# Fitting a helical minibinder to a DUF4160 protein

A leucine projecting from one of the target's helices sat at the centre of this site, with charged residues around it and a short strand alongside. The target was a DUF4160 domain-containing protein from Acetobacteraceae, and the binder was a 72-residue minibinder.

Target sequence: MPVVMRIAGCRVVIFTNDHRPPHVHIIGSDGQVVVSIEDDPRILRIEGFSDREALKLAKEVGANADTLLKEWEVIHGKK

Starting binder sequence: MREELREKIKGLILNLILFYQFNGEKGAEEFVEMIKSMSEEEKEVFKEVTEDSGLDDFVEEMFEAYKKKKKE

A model of the two together, with the target as the first chain:
């Protein structure tokens, strides 16, 4: 599972066999936040993070959405 | 039932905050339109979730941005 970037000490990961709208997993020691990135970013799931922490992480992922979407396409192919 | 509604409303609030952070005034308009469409029960849950999750500052910011847009 490729780690495509790191934010706030968490790993941002794109799973190779997860076929859904483009999304990333932000994985930390406390859990994960799942964020879709195709258009406007959306939080899909929060595990182990506070709501405010999840918002902060999702905002940073969204700020990098163009790069992350390109990496998603490398891994999964063009939609 | 009430728990499912709380989770639904929390998800809506979080994603509207995120939408606002990337879309500014357009996001504030979307937020206000969502509130206007809520039932009385949904509005009560919205207030509870906002307070419980500590999101009041974001909500106030979106309302303030909406009011500023309307002055123009």
């Amino acid at each position: 599972m490729p780690v495509v970037m790191r934010i706030a000490g968490c790993r941002v990961v794109i799973f190779t066999n997860d076929h859904r709208p483009p999304h990333v997993h932000i994985i930390g020691s406390d859990g994960q936040v799942v964020v879709s990135i195709e258009d406007d970013p959306r939080i899909l799931r929060i595990e182990g993070f506070s709501d405010r922490e999840a918002l902060k992480l999702a905002k940073e992922v969204g700020a990098n959405a163009d790069t992350l979407l390109k990496e998603w396409e490398v891994i999964h192919g063009k939609k | 039932m009430r728990e499912e509604l709380r989770e639904k409303i929390k998800g809506l609030i979080l994603n509207l905050i995120l939408f606002y952070q990337f879309n500014g005034e357009k996001g504030a308009e979307e937020f206000v339109e969502m509130i206007k469409s809520m039932s009385e029960e949904e509005k009560e849950v919205f207030k509870e979730v906002t307070e419980d999750s500590g999101l009041d500052d974001f909500v106030e910011e979106m309302f303030e941005a909406y009011k500023k847009k309307k002055k123009e």

All structures and binding outcomes here were predicted computationally, not measured.

In the starting model, binder Leu14, Ile17 and Phe58 gathered around that leucine, target Leu55. Further along the binder's first helix, Asn15 reached the target's strand, while Leu18 and Phe22 lay between target Pro41 and the target's helix. At the edges, polar binder residues met target Asp40, Asp51 and Arg52.

A script made each variant by mutating the best design so far, which was also the basis for comparison. Mutations were carried forward only where stated.

## The strand edge and the hydrophobic centre

The first variant changed asparagine 15 to glutamate, glycine 54 to asparagine and phenylalanine 58 to leucine. It was a far poorer predicted binder, with no reliable placement on the target. Binder Asn15 had rested against target Arg42 and Ile43 and hydrogen-bonded to the Ile43 backbone. Glutamate cannot donate a hydrogen bond as an amide can, which may have mattered, although the other mutations also altered residues touching target Arg52.

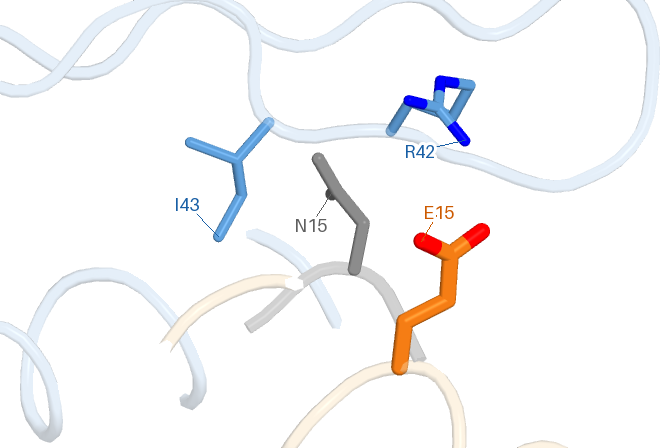
Asparagine 15 to glutamate is overlaid on the earlier pose beside target Arg42 and Ile43, with the old side chain gray, the new one orange and target residues blue. Here and below, any dashes link polar atoms that lie close in one sampled model; the description keeps to bonds found in a majority of the models.

Changing leucine 14 to isoleucine, phenylalanine 19 to leucine, phenylalanine 22 to proline and leucine 55 to isoleucine gave a poorer predicted binder. Binder Phe22 had covered target Pro41, Lys59, Gly62 and Ala63, and proline held none of them. Binder Ile14 no longer reached target Leu55, and binder Asn23 lost its hydrogen bond to target Asp40. Losing the ring at position 22 probably hurt, since a helical glycine leaves a shallow hollow that an aromatic side chain can fill.

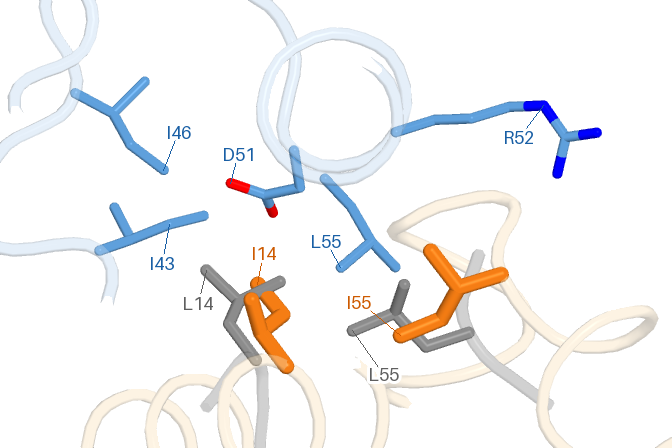
Binder leucine 14 to isoleucine and leucine 55 to isoleucine appear with target Asp51, Arg52 and Leu55.

Asparagine 23 to phenylalanine, leucine 55 to arginine and phenylalanine 58 to tyrosine together made a much poorer predicted binder. No dependable complex emerged. Phenylalanine could not replace binder Asn23's hydrogen bond to target Asp40, and the new arginine may have been repelled by nearby target Arg52.

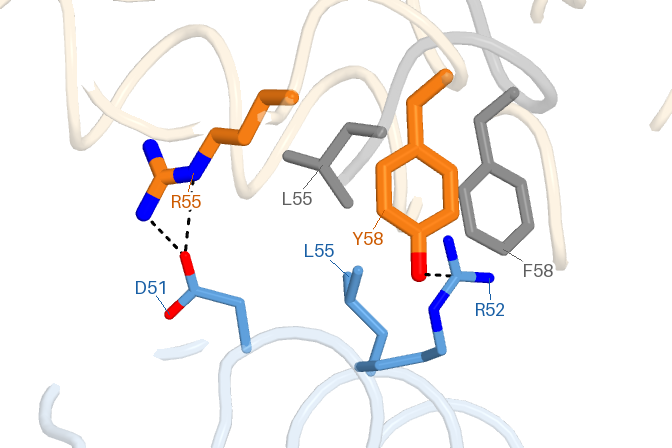
Binder phenylalanine 58 to tyrosine and leucine 55 to arginine are shown near target Asp51, Arg52 and Leu55.

The next variant combined isoleucine 17 to phenylalanine, leucine 18 to methionine, asparagine 23 to lysine and aspartate 57 to isoleucine. It was a far poorer predicted binder whose position was uncertain. Isoleucine removed the charge behind binder Asp57's salt bridge to target Arg52. The central packing was probably disturbed too, since binder Leu18 had nestled among target Pro41, Arg42, Ala58 and Lys59.

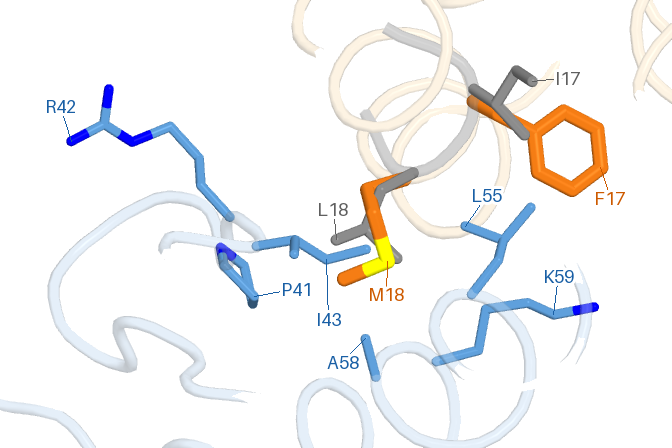
Leucine 18 to methionine and isoleucine 17 to phenylalanine are drawn with target Pro41, Leu55, Ala58 and Lys59.

With leucine 14 to proline, asparagine 15 to serine and leucine 18 to methionine, the design became a much poorer predicted binder. It found no convincing pose. Proline lacks the backbone hydrogen that a helix needs, so it may have distorted the first helix just where binder Leu14 had met target Asp51 and Leu55.

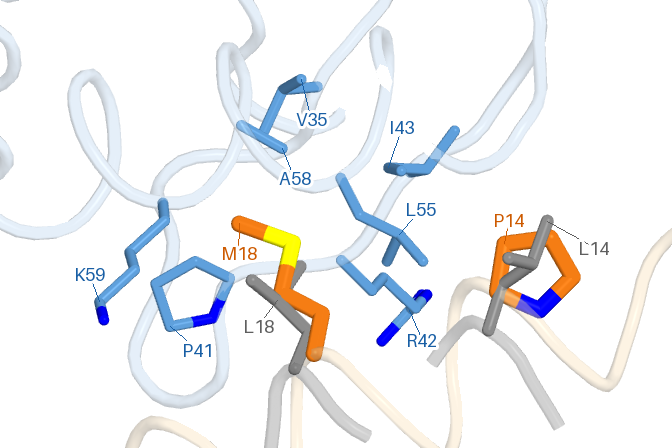
Leucine 18 to methionine and leucine 14 to proline appear beside target Pro41, Ile43, Leu55 and Ala58.

Lysine 10 to glutamate, asparagine 15 to valine and isoleucine 17 to valine produced a far poorer predicted binder that could not be placed reliably. Binder Lys10 had formed a salt bridge with target Asp51, so glutamate likely turned attraction into repulsion. Valine at position 15 also had no polar group to offer the target's strand.

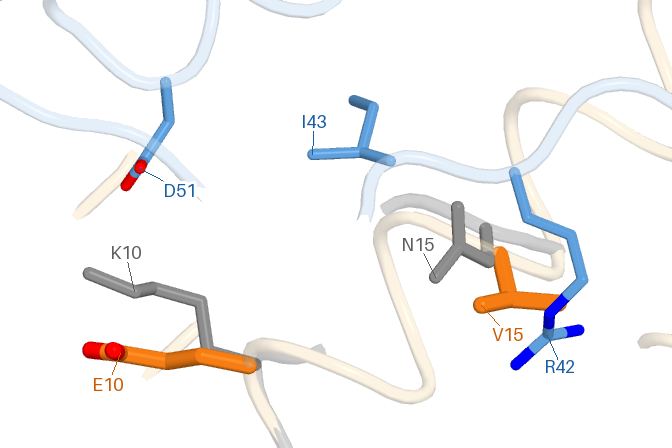
Lysine 10 to glutamate and asparagine 15 to valine are laid onto the earlier pose near target Arg42, Ile43 and Asp51.

## Along the target's helix

Glycine 24 to proline, glycine 54 to lysine, phenylalanine 58 to tyrosine and glutamate 72 to glutamine gave a better predicted binder, and all four mutations were carried forward. Binder position 54, in a loop, bonded to target Arg52 through its backbone, which lysine preserved. Binder Tyr58 stayed against target Leu55 but left Arg52, and binder Asn23 lost its hydrogen bond to target Asp40. Positions 24 and 72 made no lasting contact, so the contacts did not explain the gain.

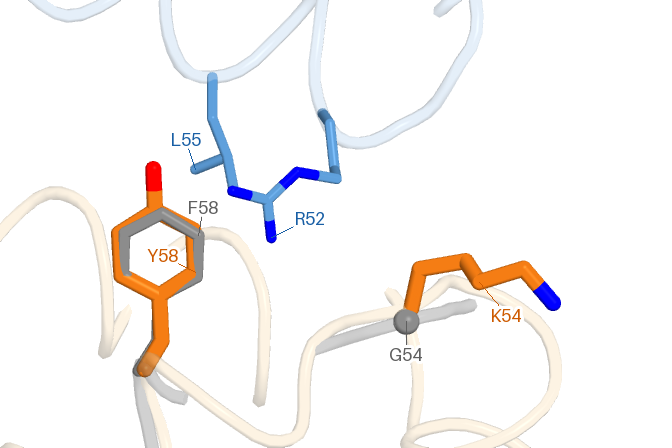
Phenylalanine 58 to tyrosine and glycine 54 to lysine are shown with target Arg52 and Leu55.

Predicted binding was essentially unchanged by glutamine 21 to methionine, glutamate 30 to leucine and lysine 71 to asparagine. Binder Gln21 had only grazed target Lys59, whereas methionine lay against both Lys59 and Leu55 of the target. The other two positions stayed out of the interface. The extra contact brought no evident benefit, and the mutations were not kept.

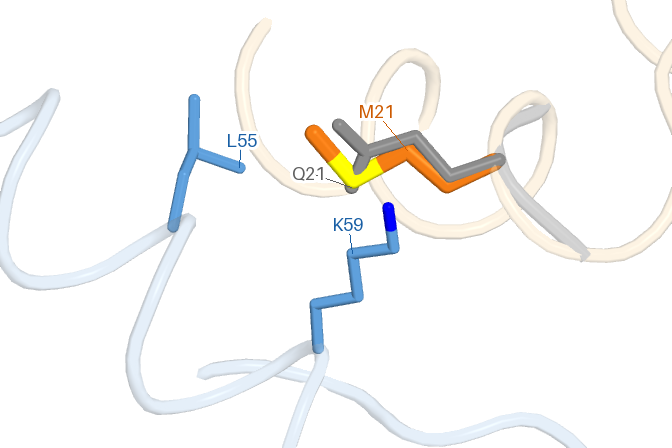
Glutamine 21 to methionine appears beside target Leu55 and Lys59.

## The groove between target Pro41 and the helix

A variant carrying asparagine 15 to glutamine, leucine 18 to phenylalanine, phenylalanine 22 to tyrosine and serine 53 to histidine was a much poorer predicted binder. Its pose was unresolved. Every mutation enlarged a side chain already touching the target, including binder Ser53, which had hydrogen-bonded to target Asp51. Crowding was a plausible cause, since even chemically similar replacements need room.

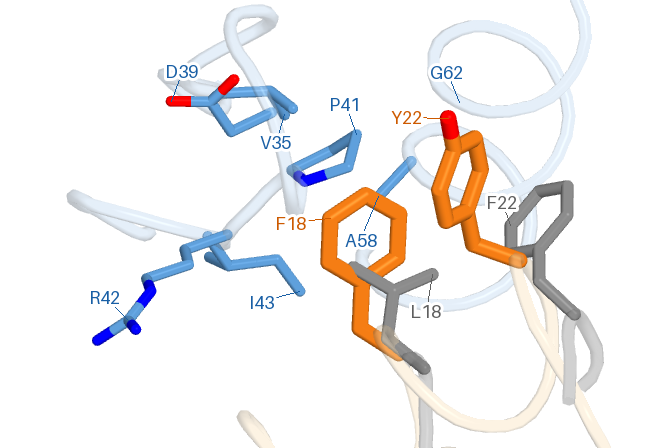
Leucine 18 to phenylalanine and phenylalanine 22 to tyrosine are drawn with target Pro41, Arg42, Ala58 and Gly62.

Mutating leucine 14 to phenylalanine, leucine 18 to phenylalanine and aspartate 57 to glutamate left a far poorer predicted binder, without a trustworthy pose. Both leucines had fitted directly against the target's helix, and rigid rings may have held the two helices apart. Glutamate kept the charge facing target Arg52 but changed its reach.

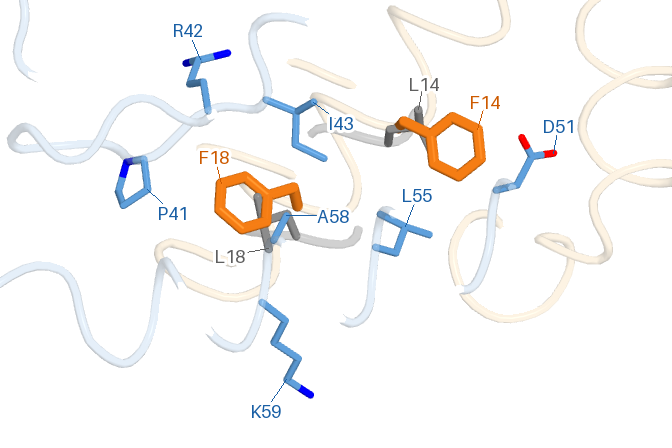
Leucine 18 to phenylalanine and leucine 14 to phenylalanine appear with target Pro41, Asp51, Leu55 and Ala58.

## Target Leu55 and the charged rim

Isoleucine 17 to aspartate, lysine 54 to valine and tyrosine 58 to glutamine made a much poorer predicted binder. Binder Asp17 still touched target Leu55 and gained a salt bridge to target Lys59, but binder Gln58 fell out of contact. Target Arg52 lost both its hydrogen bond to the binder's backbone and its salt bridge to binder Asp57, while binder Ser53 let go of target Asp51. The new ion pair apparently could not offset a loosened rim and less hydrophobic cover for target Leu55.

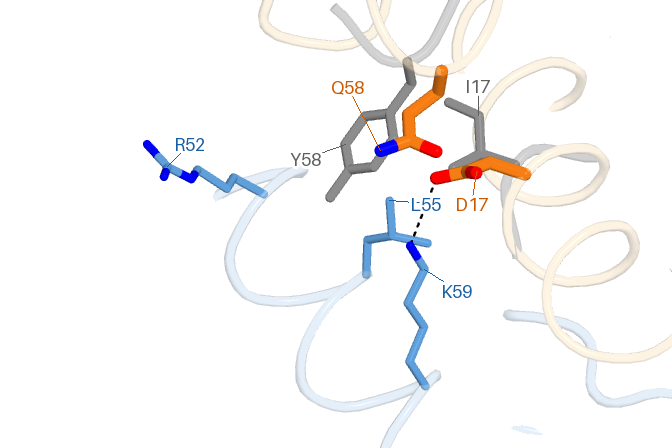
Isoleucine 17 to aspartate and tyrosine 58 to glutamine are shown near target Arg52, Leu55 and Lys59.

Combining lysine 10 to glutamate, leucine 14 to phenylalanine and phenylalanine 22 to tyrosine yielded a far poorer predicted binder with no settled position. An acid again replaced the partner of target Asp51. Added bulk at position 14, or a hydroxyl where binder Phe22 had met target Gly62 and Ala63, may also have contributed.

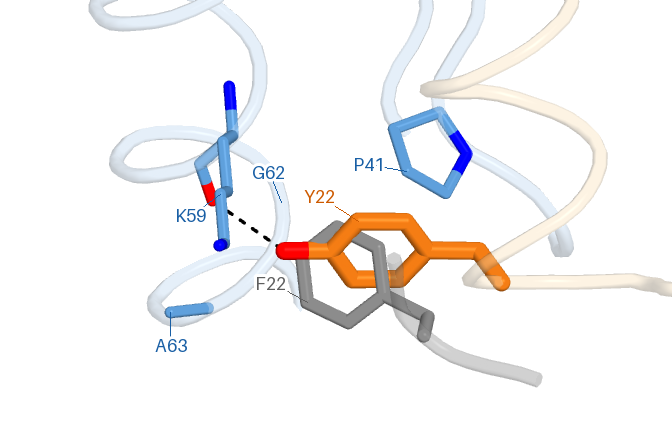
Phenylalanine 22 to tyrosine is drawn with target Pro41, Lys59, Gly62 and Ala63.

Lysine 10 to arginine, asparagine 23 to lysine and phenylalanine 63 to leucine made a better predicted binder, which became the best design so far. Binder Arg10 preserved the salt bridge with target Asp51. In the loop after the first helix, binder Lys23 formed a new one with target Asp40, which asparagine had by then only brushed. Position 63 made no lasting contact. The added charge pair was a plausible source of the gain, though it was not isolated. The result also suggested that the earlier variant containing Lys23 had suffered from its other mutations.

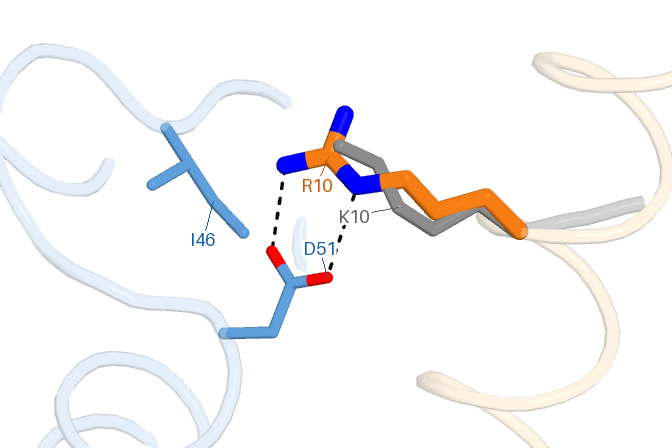
Lysine 10 to arginine appears beside target Ile46 and Asp51.

## The binder's first helix and its surroundings

The variant with asparagine 15 to leucine, isoleucine 17 to alanine and leucine 18 to phenylalanine was a much poorer predicted binder and lacked a credible pose. Leucine could not supply Asn15's hydrogen bond to the target's strand, and alanine offered little to cover target Leu55. The ring at position 18 may again have been too broad.

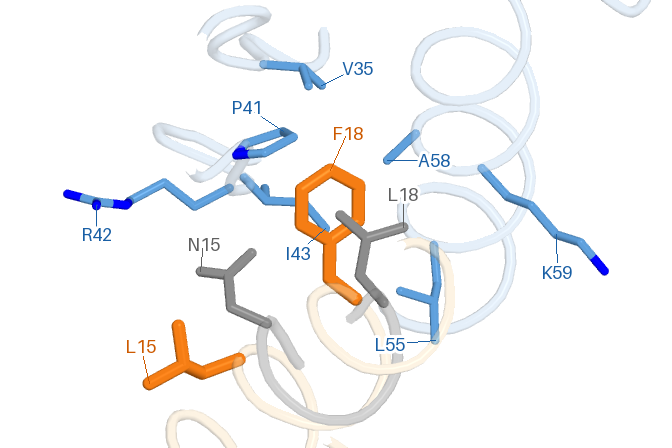
Leucine 18 to phenylalanine and asparagine 15 to leucine are shown with target Pro41, Arg42, Ile43 and Ala58.

Leucine 18 to tyrosine, serine 53 to lysine and lysine 54 to glutamine resulted in a far poorer predicted binder. Its placement was uncertain. Tyrosine probably overfilled the space beside target Ala58. Lysine at position 53 had a suitable charge for target Asp51, but may have been too long for a spot where serine bonded at close range.

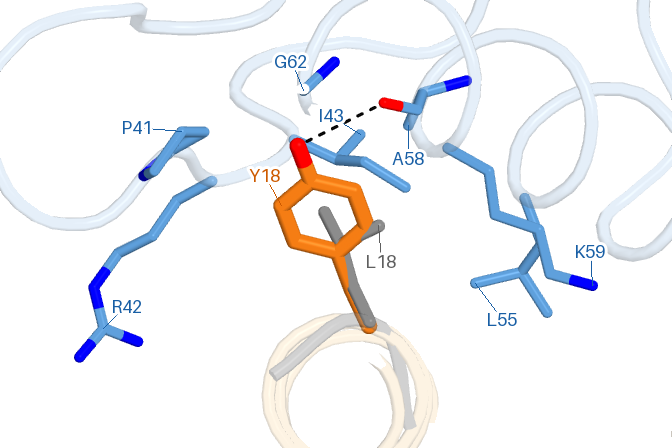
Leucine 18 to tyrosine appears among target Pro41, Arg42, Ala58 and Lys59.

After leucine 14 to isoleucine, phenylalanine 19 to asparagine and tyrosine 58 to threonine, the design was a much poorer predicted binder. Binder Ile14 kept target Asp51 and Leu55 and also reached target Ile43. However, binder Asn19 only skimmed target Asp40, and Thr58 no longer reached target Leu55. Losing the broad surfaces of both aromatic rings was the likeliest explanation.

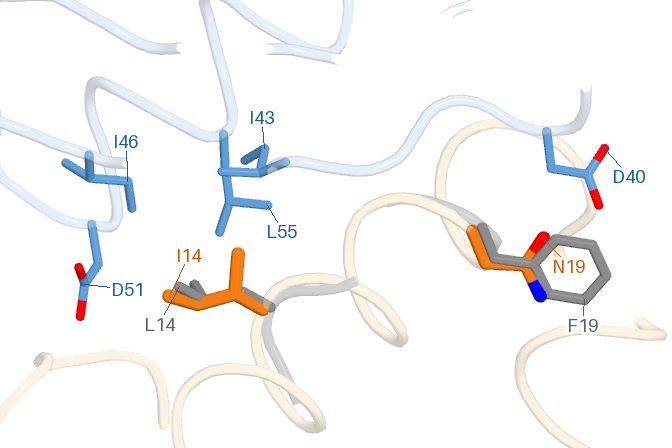
Leucine 14 to isoleucine and phenylalanine 19 to asparagine are drawn with target Asp40, Ile43, Asp51 and Leu55.

Methionine 1 to serine, glutamate 51 to arginine and glutamate 60 to arginine produced a better predicted binder, and all three were kept. These positions lay at the binder's N-terminus and in its third and fourth helices. None touched the target consistently before or after, so direct contacts offered no explanation. The more positive charge or an effect on the binder's own fold could have played a part.

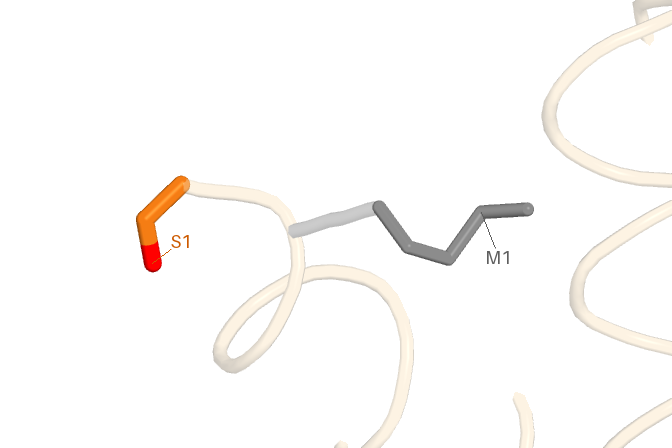
Methionine 1 to serine is shown with the old binder laid onto the new pose and no target residue near enough to draw.

Changing leucine 14 to glutamate, leucine 18 to glutamine, phenylalanine 19 to valine and phenylalanine 22 to glutamine gave a far poorer predicted binder. No well-defined complex formed in the model. Much of the first helix's hydrophobic face had become polar, presumably making it less favorable to bury, and position 14 now carried a negative charge where it had touched target Asp51.

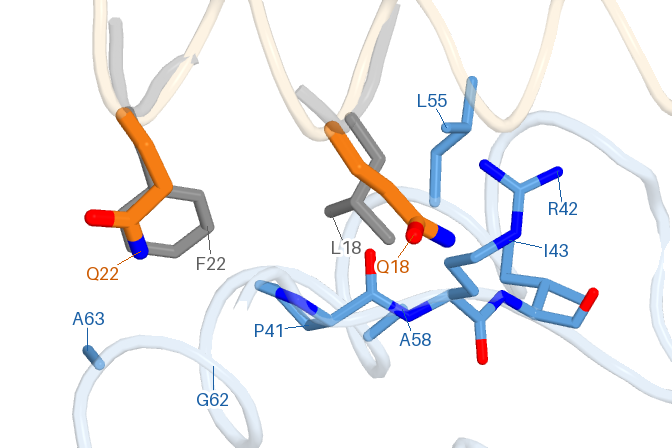
Leucine 18 to glutamine and phenylalanine 22 to glutamine are overlaid on the earlier pose near target Pro41, Ala58, Gly62 and Ala63.

Asparagine 15 to aspartate, isoleucine 17 to lysine and aspartate 57 to serine made a much poorer predicted binder with no reliable pose. Aspartate matched asparagine in size but lacked its hydrogen bond donor. Lysine put a charge where the binder had covered target Leu55, and serine could not form a salt bridge with target Arg52. Any of these could have contributed.

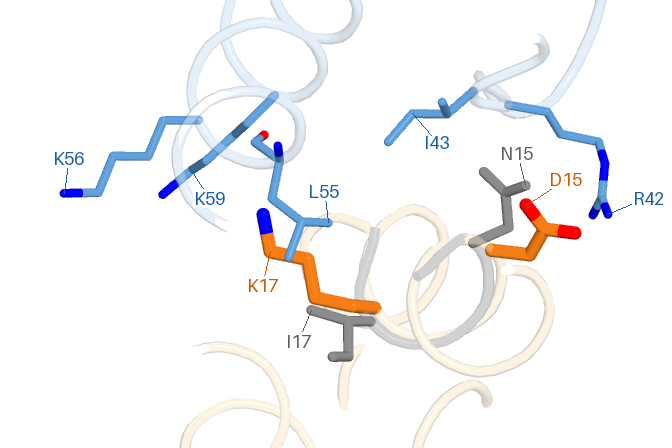
Asparagine 15 to aspartate and isoleucine 17 to lysine are laid onto the earlier pose beside target Arg42, Ile43, Leu55 and Lys59.

## The whole interface

The best design overall was the variant that added Ser1, Arg51 and Arg60 to the binder. It also carried Pro24, Lys54, Tyr58 and Gln72, along with Arg10, Lys23 and Leu63. It was a far better predicted binder than the starting design, and its interface was modelled with confidence.

Final binder sequence: SREELREKIRGLILNLILFYQFKPEKGAEEFVEMIKSMSEEEKEVFKEVTRDSKLDDYVREMLEAYKKKKKQ

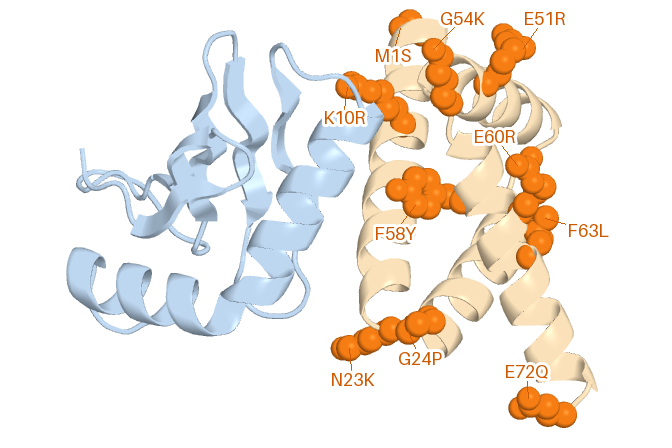
The final complex is shown with the target pale blue, the binder pale orange and side chains that differ from the start as orange spheres.

Because mutations always came in groups, the preferences at individual positions were inferred. The predictions favored keeping the binder's original hydrophobic face: Leu14 and Ile17 against target Leu55, Leu18 between target Pro41 and Ala58, Phe19 beside target Asp40, and Phe22 over target Gly62. An aromatic ring at binder position 58 completed the cover of target Leu55, and binder Asn15 supplied a short amide for the backbone of target Ile43. Every variant that replaced Asn15 or Leu18 lost its reliable pose.

Around that centre, the predictions favored complementary polar groups. On the binder, this meant positive side chains at positions 10 and 23 for target Asp51 and Asp40, a small Ser53 for target Asp51, and Asp57 plus the backbone at position 54 for target Arg52. They disfavored larger rings at positions 14 and 18, proline within the contacting stretch of the first helix, polar residues on the hydrophobic face, and an acid facing target Asp51.